A phenylalanine on a β-strand of our target offers a broad, greasy ring for a binder to lean on, so let's begin there. The target is a carboxypeptidase regulatory-like domain-containing protein from Blastopirellula, and our binder is a nanobody. Every structure and binding outcome you will meet here comes from computation, not measurement.

Here is the target: MLRMTMWSAIALAAIAAIGCGGRTEKIVPVSGTVFVDGEPMKAGVDGFITLAPPSGRPAIGKIDGSTGRFTLTTYEEGDGAVVGTHEVSVTVNAIGRGGNPASLIPEKYQDLSTSGLTAKVDGPTDSLKIELEGPLKTNVKSYDPRALGDDPGF

And here is the starting nanobody: QVKLEESGGGLVQAGRSLRLSCAASEHFFFIPIMGWFRQAPGKERESVAVINLGDGSTSYADSVKGRFTISRDNAKKTLYLQMNSLKPEDTAVYYCAALSPRSPSKYSWGQGTQVTVSS

The predicted pose of the binder on its target:
């Protein structure tokens, strides 16, 4: 009788180990908000955020231009990010003169090597905060070649 | 950097149609902005059609409105430019361009494909 109870416990542990042993990284759901000077980044156009772990696949999220909110994806849509500390980059570009990108935030944030931003992921969250210093350029629309004669001001 | 490969250029008579293709090395979820640009001899490169792949919004140069259509196939990671009612002034090298989250400060460019429209 005691031997069958021990085998049931071993089987449960083996199932748990197989589930964990199938991957070397733990991915948890992550969503949050980008802030500029303490306010949600309402850039009026969608941006992108990248969380890059020291090793493994980066997580990428689209930043909603009306709310500043993002949801991260690493492998499957909305699956989040690996647990750990990440380097962070943030991009938000309007279509500028000649169809070229024009950054609405300080350009240093666009590259992992210059951004100076980090984020710690230690479990599922819907309230990750990414804090930038401004300025945020607002009231700038993407350049539309169909609207001839106007310079978008970049 | 995203890698871009254009195809579909060639010599075509005015009034005819041509479709350009641009294959991307990454899924479009990771590419915020793509577009088609062109450069005629002795002129600066100009935007033709640009798409925000996030929300699907597009913009076109006035010279191509109603004749050219930008579109995509997410499964094939391919951007298209349908060029109808071609004119000699559409003669140029056409370039595919993409931003990516990892390199967002400048477009990555394809090698270009020649479109020549004879009268």
């Amino acid at each position: 009788m005691l031997r069958m109870t021990m085998w049931s416990a071993i089987a449960l542990a083996a199932i748990a180990a197989i589930g964990c042993g199938g991957r070397t990284e733990k991915i948890v759901p992550v969503s949050g908000t980008v802030f500029v000077d303490g306010e949600p980044m309402k850039a009026g156009v969608d941006g992108f955020i990248t969380l890059a772990p020291p090793s493994g696949r980066p997580a990428i999220g689209k930043i909603d231009g009306s709310t500043g909110r993002f949801t991260l994806t690493t492998y499957e849509e909305g699956d989040g990010a690996v647990v750990g500390t990440h380097e962070v980059s943030v991009t938000v570009n309007a279509i500028g003169r000649g169809g070229n990108p024009a950054s609405l935030i300080p350009e240093k944030y666009q590259d992992l090597s210059t951004s100076g931003l980090t984020a710690k992921v230690d479990g599922p969250t819907d309230s990750l905060k990414i804090e930038l210093e401004g300025p945020l350029k607002t009231n700038v629309k993407s350049y539309d070649p169909r609207a001839l004669g106007d310079d978008p001001g970049f | 950097q995203v890698k871009l490969e254009e195809s579909g250029g060639g010599l075509v008579q005015a009034g005819r149609s041509l479709r350009l293709s641009c294959a991307a090395s990454e899924h479009f979820f990771f590419i915020p902005i793509m577009g088609w640009f062109r450069q005629a001899p002795g002129k600066e490169r100009e935007s033709v059609a640009v798409i925000n792949l996030g929300d699907g919004s597009t913009s076109y140069a006035d010279s191509v409105k109603g004749r050219f259509t930008i579109s995509r196939d997410n499964a094939k990671k391919t951007l298209y430019l349908q060029m109808n009612s071609l004119k000699p002034e559409d003669t140029a090298v056409y370039y595919c361009a993409a931003l990516s989250p990892r390199s967002p400060s400048k477009y990555s460019w394809g090698q270009g494909t020649q479109v020549t429209v004879s009268s």

We number straight along each chain, with no antibody scheme. That ring is the target's Phe48, and the binder's Pro32, in CDR1, rests against it. The binder's Phe30 covers target Ile60, while its Ile33 and Val50 meet target Ile95. From CDR3, Leu99 and Tyr107 reach the target's Gly99–Pro101 stretch. Mutations are always in the binder, and each step is made on, and compared with, the best design so far, which we call the parent sequence.

We start with p.Thr58Ile and p.Tyr107Trp. All told, this variant is predicted to bind the target more weakly. Position 58, in CDR2, has no lasting contact either way. Tyr107 hydrogen-bonds to the backbone of target Gly99 and lies against both that residue and target Pro101; tryptophan keeps only the proline, and the pose shifts. The missing hydroxyl may matter, but we have changed two things at once. We keep the parent sequence.

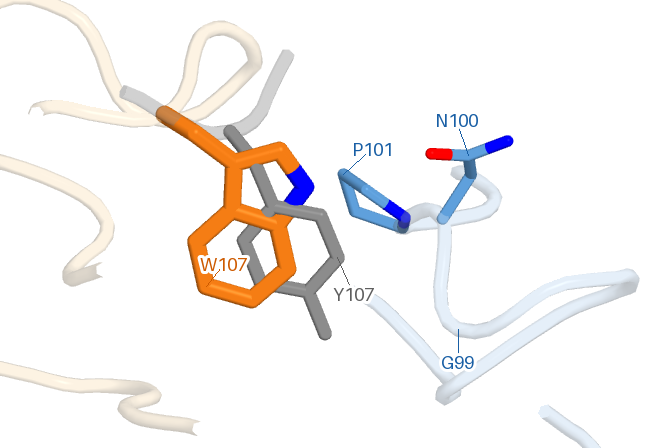
Here is p.Tyr107Trp beside target Gly99, Asn100 and Pro101, with the old side chain gray, the new one orange and the target's residues blue. Throughout, dashed lines are the polar contacts of just the one model drawn; the text follows the consensus of the predictions, so the two can differ.

Next come p.Leu99Ser and p.Tyr107Phe, which make the predicted binding much worse. Both original side chains lie against target Pro101. Serine gives up most of leucine's nonpolar surface, and phenylalanine lacks the hydroxyl that can bond to target Gly99. No reliable pose emerges, and either loss could be responsible. Neither mutation is kept.

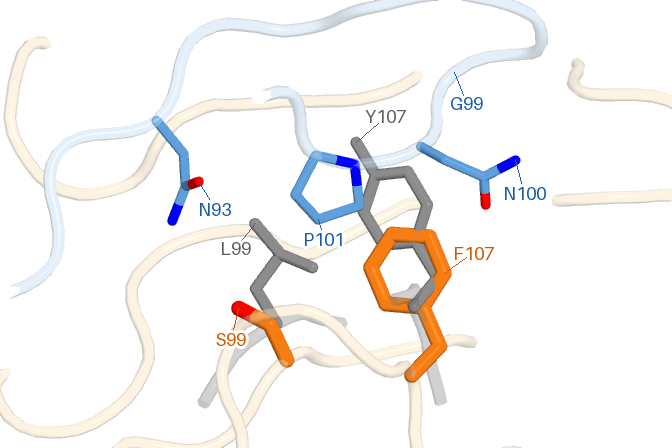
The mutations p.Leu99Ser and p.Tyr107Phe are shown with target Asn93, Gly99, Asn100 and Pro101.

Now p.Ile33Ala is worth a look, because it severely impairs modelled binding. The CDR1 isoleucine nestles against target Ile95, and with alanine the complex has no dependable arrangement. This is a lone mutation, so we can infer that the position needs more hydrophobic bulk than a methyl group offers. Ile33 stays.

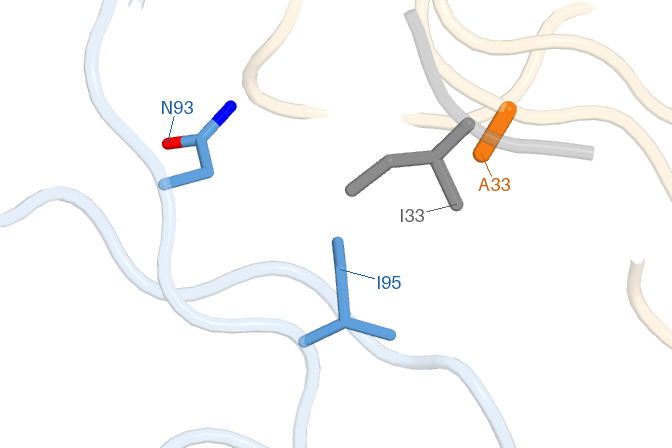
This is p.Ile33Ala near target Asn93 and Ile95.

With mutant p.Gly54Glu, predicted binding is essentially preserved. The glycine, in CDR2, only grazes target Lys62. In a shifted pose, glutamate forms a salt bridge with that lysine but also presses against the negatively charged target Asp46. Attraction and repulsion plausibly cancel, and the parent sequence stands.

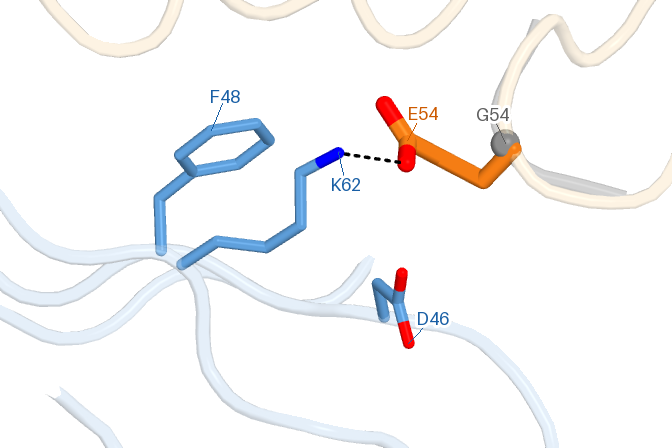
We see p.Gly54Glu with target Asp46, Phe48 and Lys62, the old binder overlaid on the new pose.

Then we try p.Ser105Arg, and the variant is expected to bind about as well as before. The CDR3 serine just brushes target Pro101 and Gln110. Arginine makes salt bridges with target Glu107 and Asp111 and hydrogen-bonds to the Glu107 backbone. Why no gain? Perhaps these bonds only repay the cost of shedding water and immobilizing a long side chain. We leave it behind.

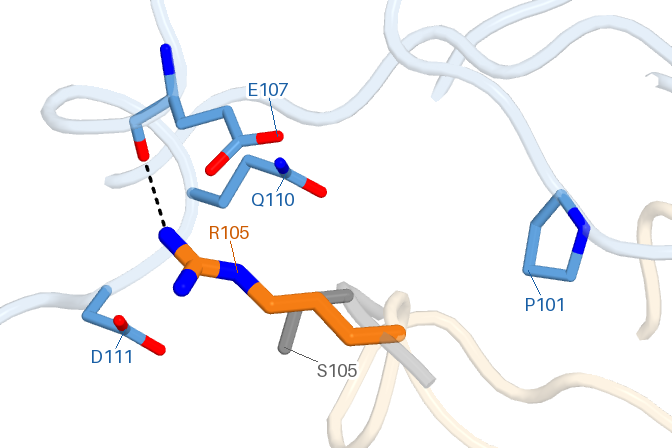
Here p.Ser105Arg appears with target Pro101, Glu107, Gln110 and Asp111.

Together, p.Phe30Ile and p.Gly54Arg make the nanobody a far weaker binder in the prediction. No convincing pose remains. Isoleucine replaces the ring that covers target Ile60, while arginine brings positive charge near target Lys62. Since glutamate is tolerated at 54, merely having a side chain there seems an unlikely cause, but we cannot separate the charge from the lost ring. Both are dropped.

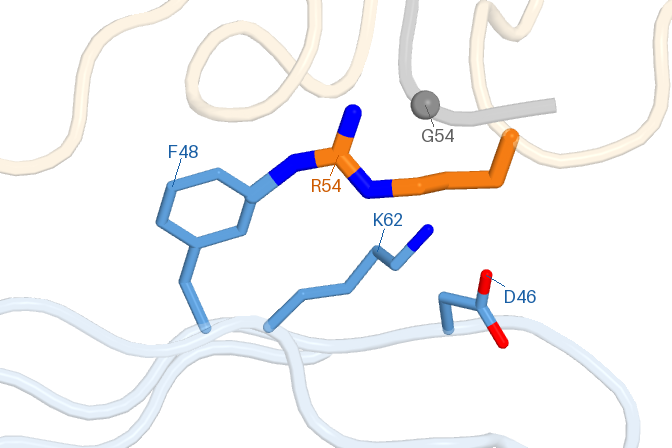
This view shows p.Gly54Arg with target Asp46, Phe48 and Lys62.

The pairing of p.Ile33Leu and p.Pro101Arg deserves attention, because it improves computed binding. Leucine still meets target Ile95, retaining the bulk that alanine lacks. Arginine, in CDR3, lies against target Phe48 and Ile60 just as the proline does; remember that its long stem can pack against nonpolar groups. As the pose moves, binder Ser47 reaches target Gly98, Tyr107 loses its packing on target Gly99, and binder Arg102 approaches the like-charged target Arg57. We cannot assign the credit, and both mutations enter the parent sequence.

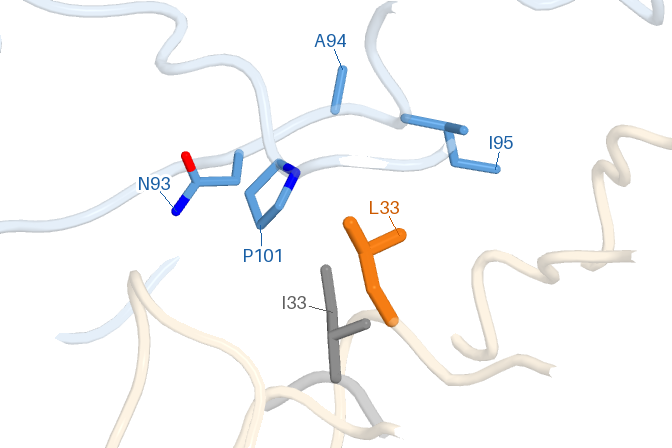
Here is p.Ile33Leu among target Asn93, Ala94, Ile95 and Pro101.

In mutant p.Lys106Glu, predicted binding is diminished. Neither side chain at this CDR3 position holds a contact with the target. The pose shifts, binder Leu33 gains target Pro101, and binder Arg102 leaves target Arg57. Those changes sound helpful, so the contacts do not explain the result. The parent sequence is unchanged.

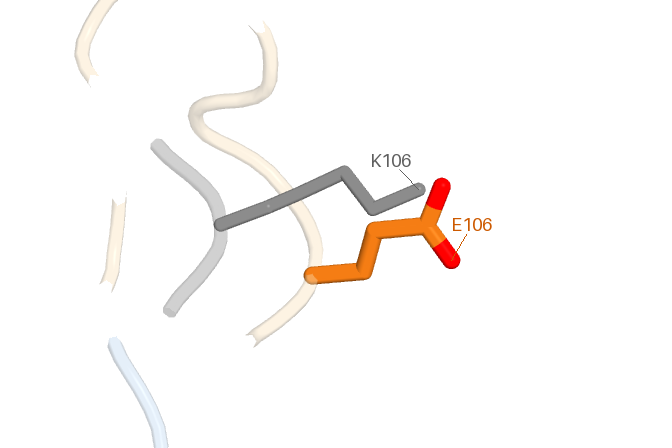
This is p.Lys106Glu, with no target residue near enough to draw.

Combine p.Phe29Ile with p.Tyr107Phe, and the variant is predicted to bind far more weakly. In the parent sequence, Phe29 of CDR1 leans on target Lys62 and hydrogen-bonds to it through the backbone, while Tyr107 bonds to target Gly99. The variant finds no trustworthy pose. Suspicion falls on the tyrosine's hydroxyl again, though it is never removed in isolation. We discard the pair.

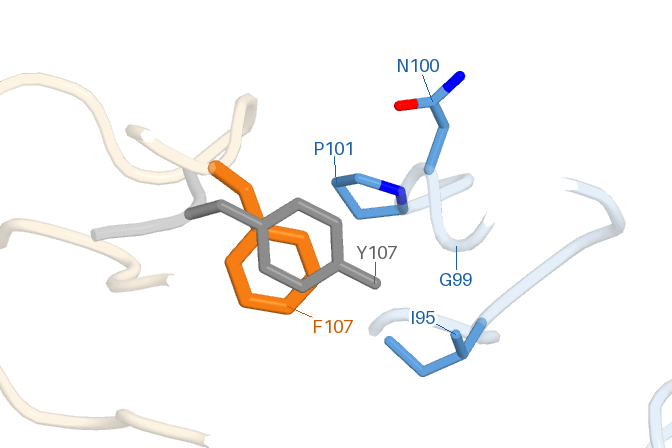
We see p.Tyr107Phe with target Ile95, Gly99, Asn100 and Pro101.

The mutation p.Ile51Leu makes the modelled binding worse. This CDR2 isoleucine hardly reaches target Ile95, and leucine has no lasting contact. The pose changes, parting binder Ser47 from target Gly98 and binder Arg102 from target Arg57. The effect may be indirect, with the altered branching changing how the loop is supported. We retain isoleucine.

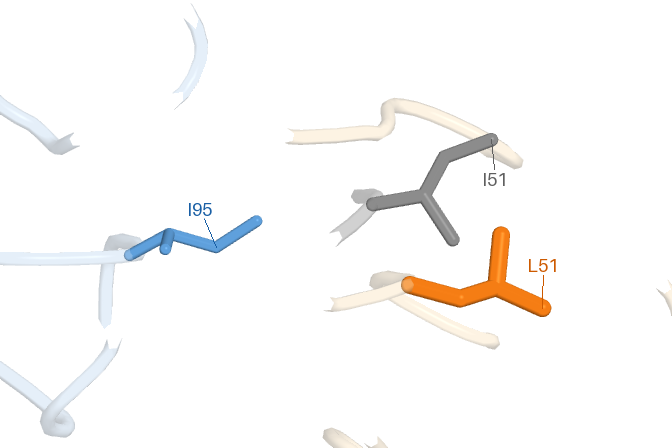
Here p.Ile51Leu is drawn with target Ile95.

Consider p.Phe29Asp with the reversion p.Arg101Pro, which together scarcely move predicted binding. Aspartate gives up target Lys62 and only skims target Phe48, and the restored proline loses touch with target Phe48 and Ile60. In the new pose, however, binder Phe30 covers that same patch and Leu33 reaches target Pro101. This may compensate, even as binder Leu99 and Pro104 let go of target Asn93. The parent sequence stays.

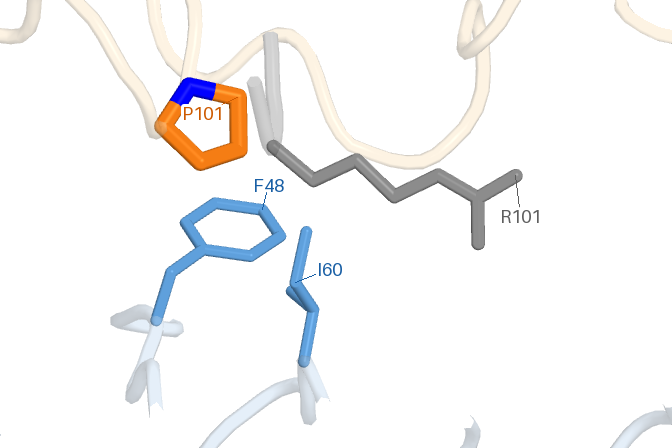
This view shows p.Arg101Pro with target Phe48 and Ile60.

For mutant p.Pro104Ser, computed binding is reduced. The CDR3 proline sits against target Phe48 and Thr91, with a backbone hydrogen bond to target Asn93. Serine loses all of this and merely brushes target Gln110 in a shifted pose. Proline probably supplies both a nonpolar surface and a stiffer loop, and we keep it.

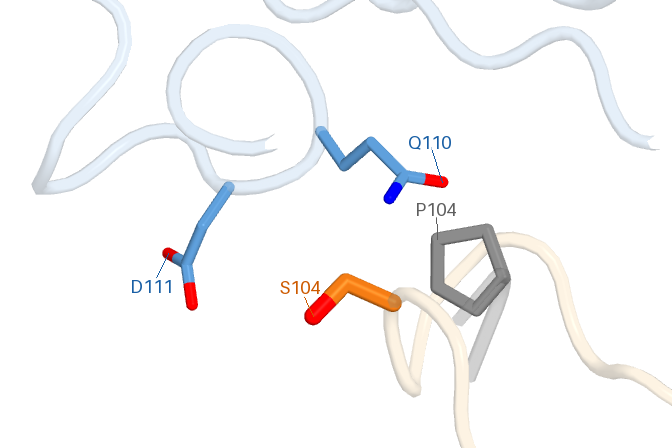
Here is p.Pro104Ser with target Gln110 and Asp111, the old binder overlaid on the new pose.

All told, the variant carrying p.Pro32Thr and p.Leu99Phe is expected to bind much more weakly. Pro32 rests on target Phe48, and Leu99 fits against target Asn93 and Pro101; after the swap, no pose is credible. An aromatic ring may crowd the leucine's place, or branched threonine may disturb CDR1. We cannot tell which, and neither goes forward.

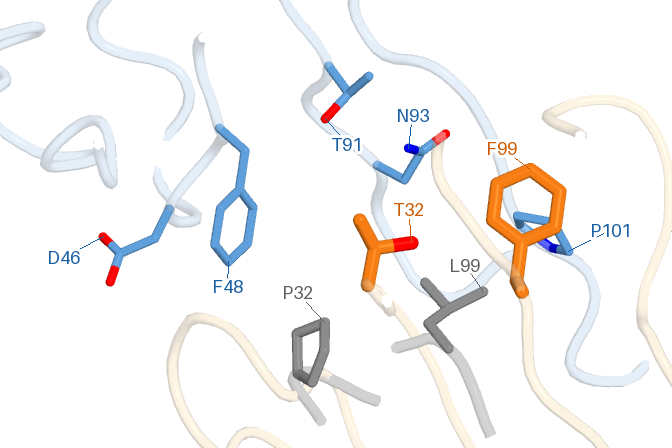
The mutations p.Pro32Thr and p.Leu99Phe appear with target Asp46, Phe48, Thr91, Asn93 and Pro101.

Turning to CDR2, p.Leu53Phe makes the nanobody a better predicted binder. Neither residue steadily touches the target, but the pose shifts. Neighboring Asn52 now hydrogen-bonds to the backbone of target Asn93 and packs against target Ile95, and Leu33 gains target Pro101. Meanwhile, binder Ser47, Leu99 and Arg101 release target Gly98, Asn93 and Phe48, respectively. The ring presumably acts by repositioning its loop. It joins the parent sequence.

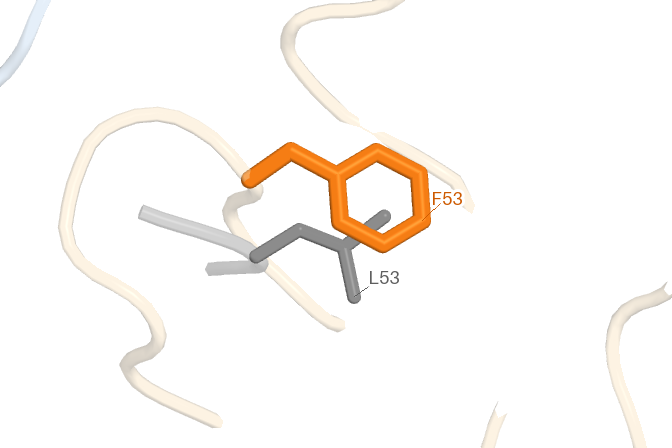
This is p.Leu53Phe, with no target residue close enough to show.

Now take p.Pro32Ser with p.Lys106Glu, a pairing that improves modelled binding. Serine leaves target Phe48 and only grazes target Asn93, while position 106 still makes no lasting contact. With the pose adjusted, binder Phe30 takes up target Phe48, Leu33 adds target Ala94, and Leu99 regains target Asn93. A small residue at 32 may let CDR1 settle differently. Yet Glu106 alone is unfavorable in an earlier parent sequence, and its role here could differ, so the credit belongs to the pair. We carry both forward.

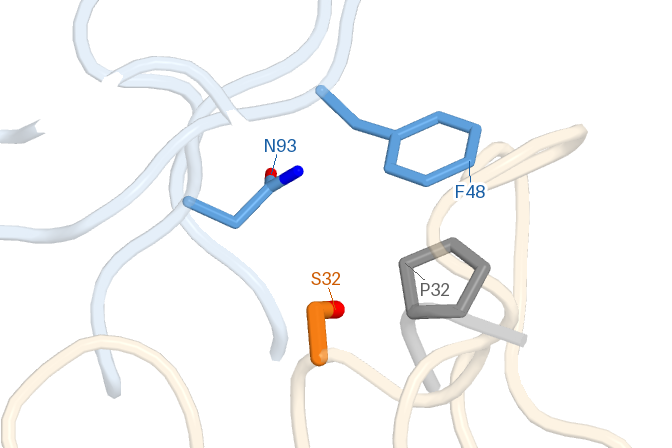
Here p.Pro32Ser is shown with target Phe48 and Asn93.

That brings us to our best design, which carries p.Pro32Ser, p.Ile33Leu, p.Leu53Phe, p.Pro101Arg and p.Lys106Glu. It has a confidently modelled interface and is predicted to bind far better than the starting nanobody.

Its sequence is: QVKLEESGGGLVQAGRSLRLSCAASEHFFFISLMGWFRQAPGKERESVAVINFGDGSTSYADSVKGRFTISRDNAKKTLYLQMNSLKPEDTAVYYCAALSRRSPSEYSWGQGTQVTVSS

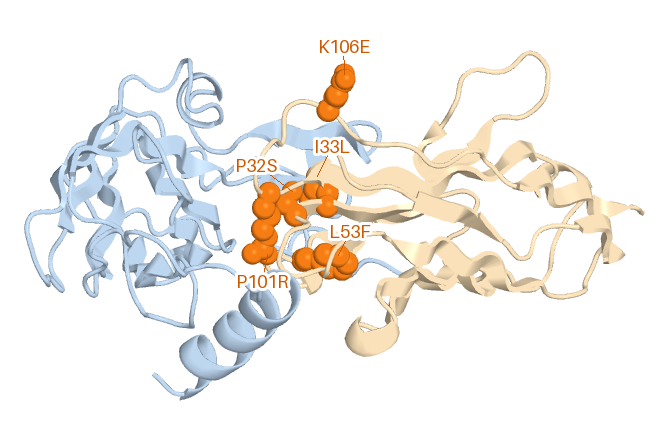
The whole final complex has the target in pale blue and the binder in pale orange, with side chains that differ from the start as orange spheres.

So what does this target want? The predictions favor nonpolar cover over its Phe48 and Ile60, supplied here chiefly by binder Phe30, with Phe29, Arg101 and Arg102 also against the target's ring. Around target Ile95, they favor a substantial aliphatic side chain at binder position 33, accompanied by Val50 and the hydrogen-bonding Asn52. In CDR3, they favor proline at 104, against target Thr91, and support keeping Leu99 and Tyr107 against target Pro101, with the tyrosine bonded to the Gly99 backbone, although those two are only ever changed alongside other mutations. Just off the contact surface, they prefer isoleucine at binder position 51 and phenylalanine at 53, with Ser32 and Glu106 taken as a pair.

The same predictions argue against shrinking position 33 to alanine, trading Pro104 for serine or giving up the hydroxyl of Tyr107. And don't count on added salt bridges: at binder positions 54 and 105, they leave expected binding about where it was.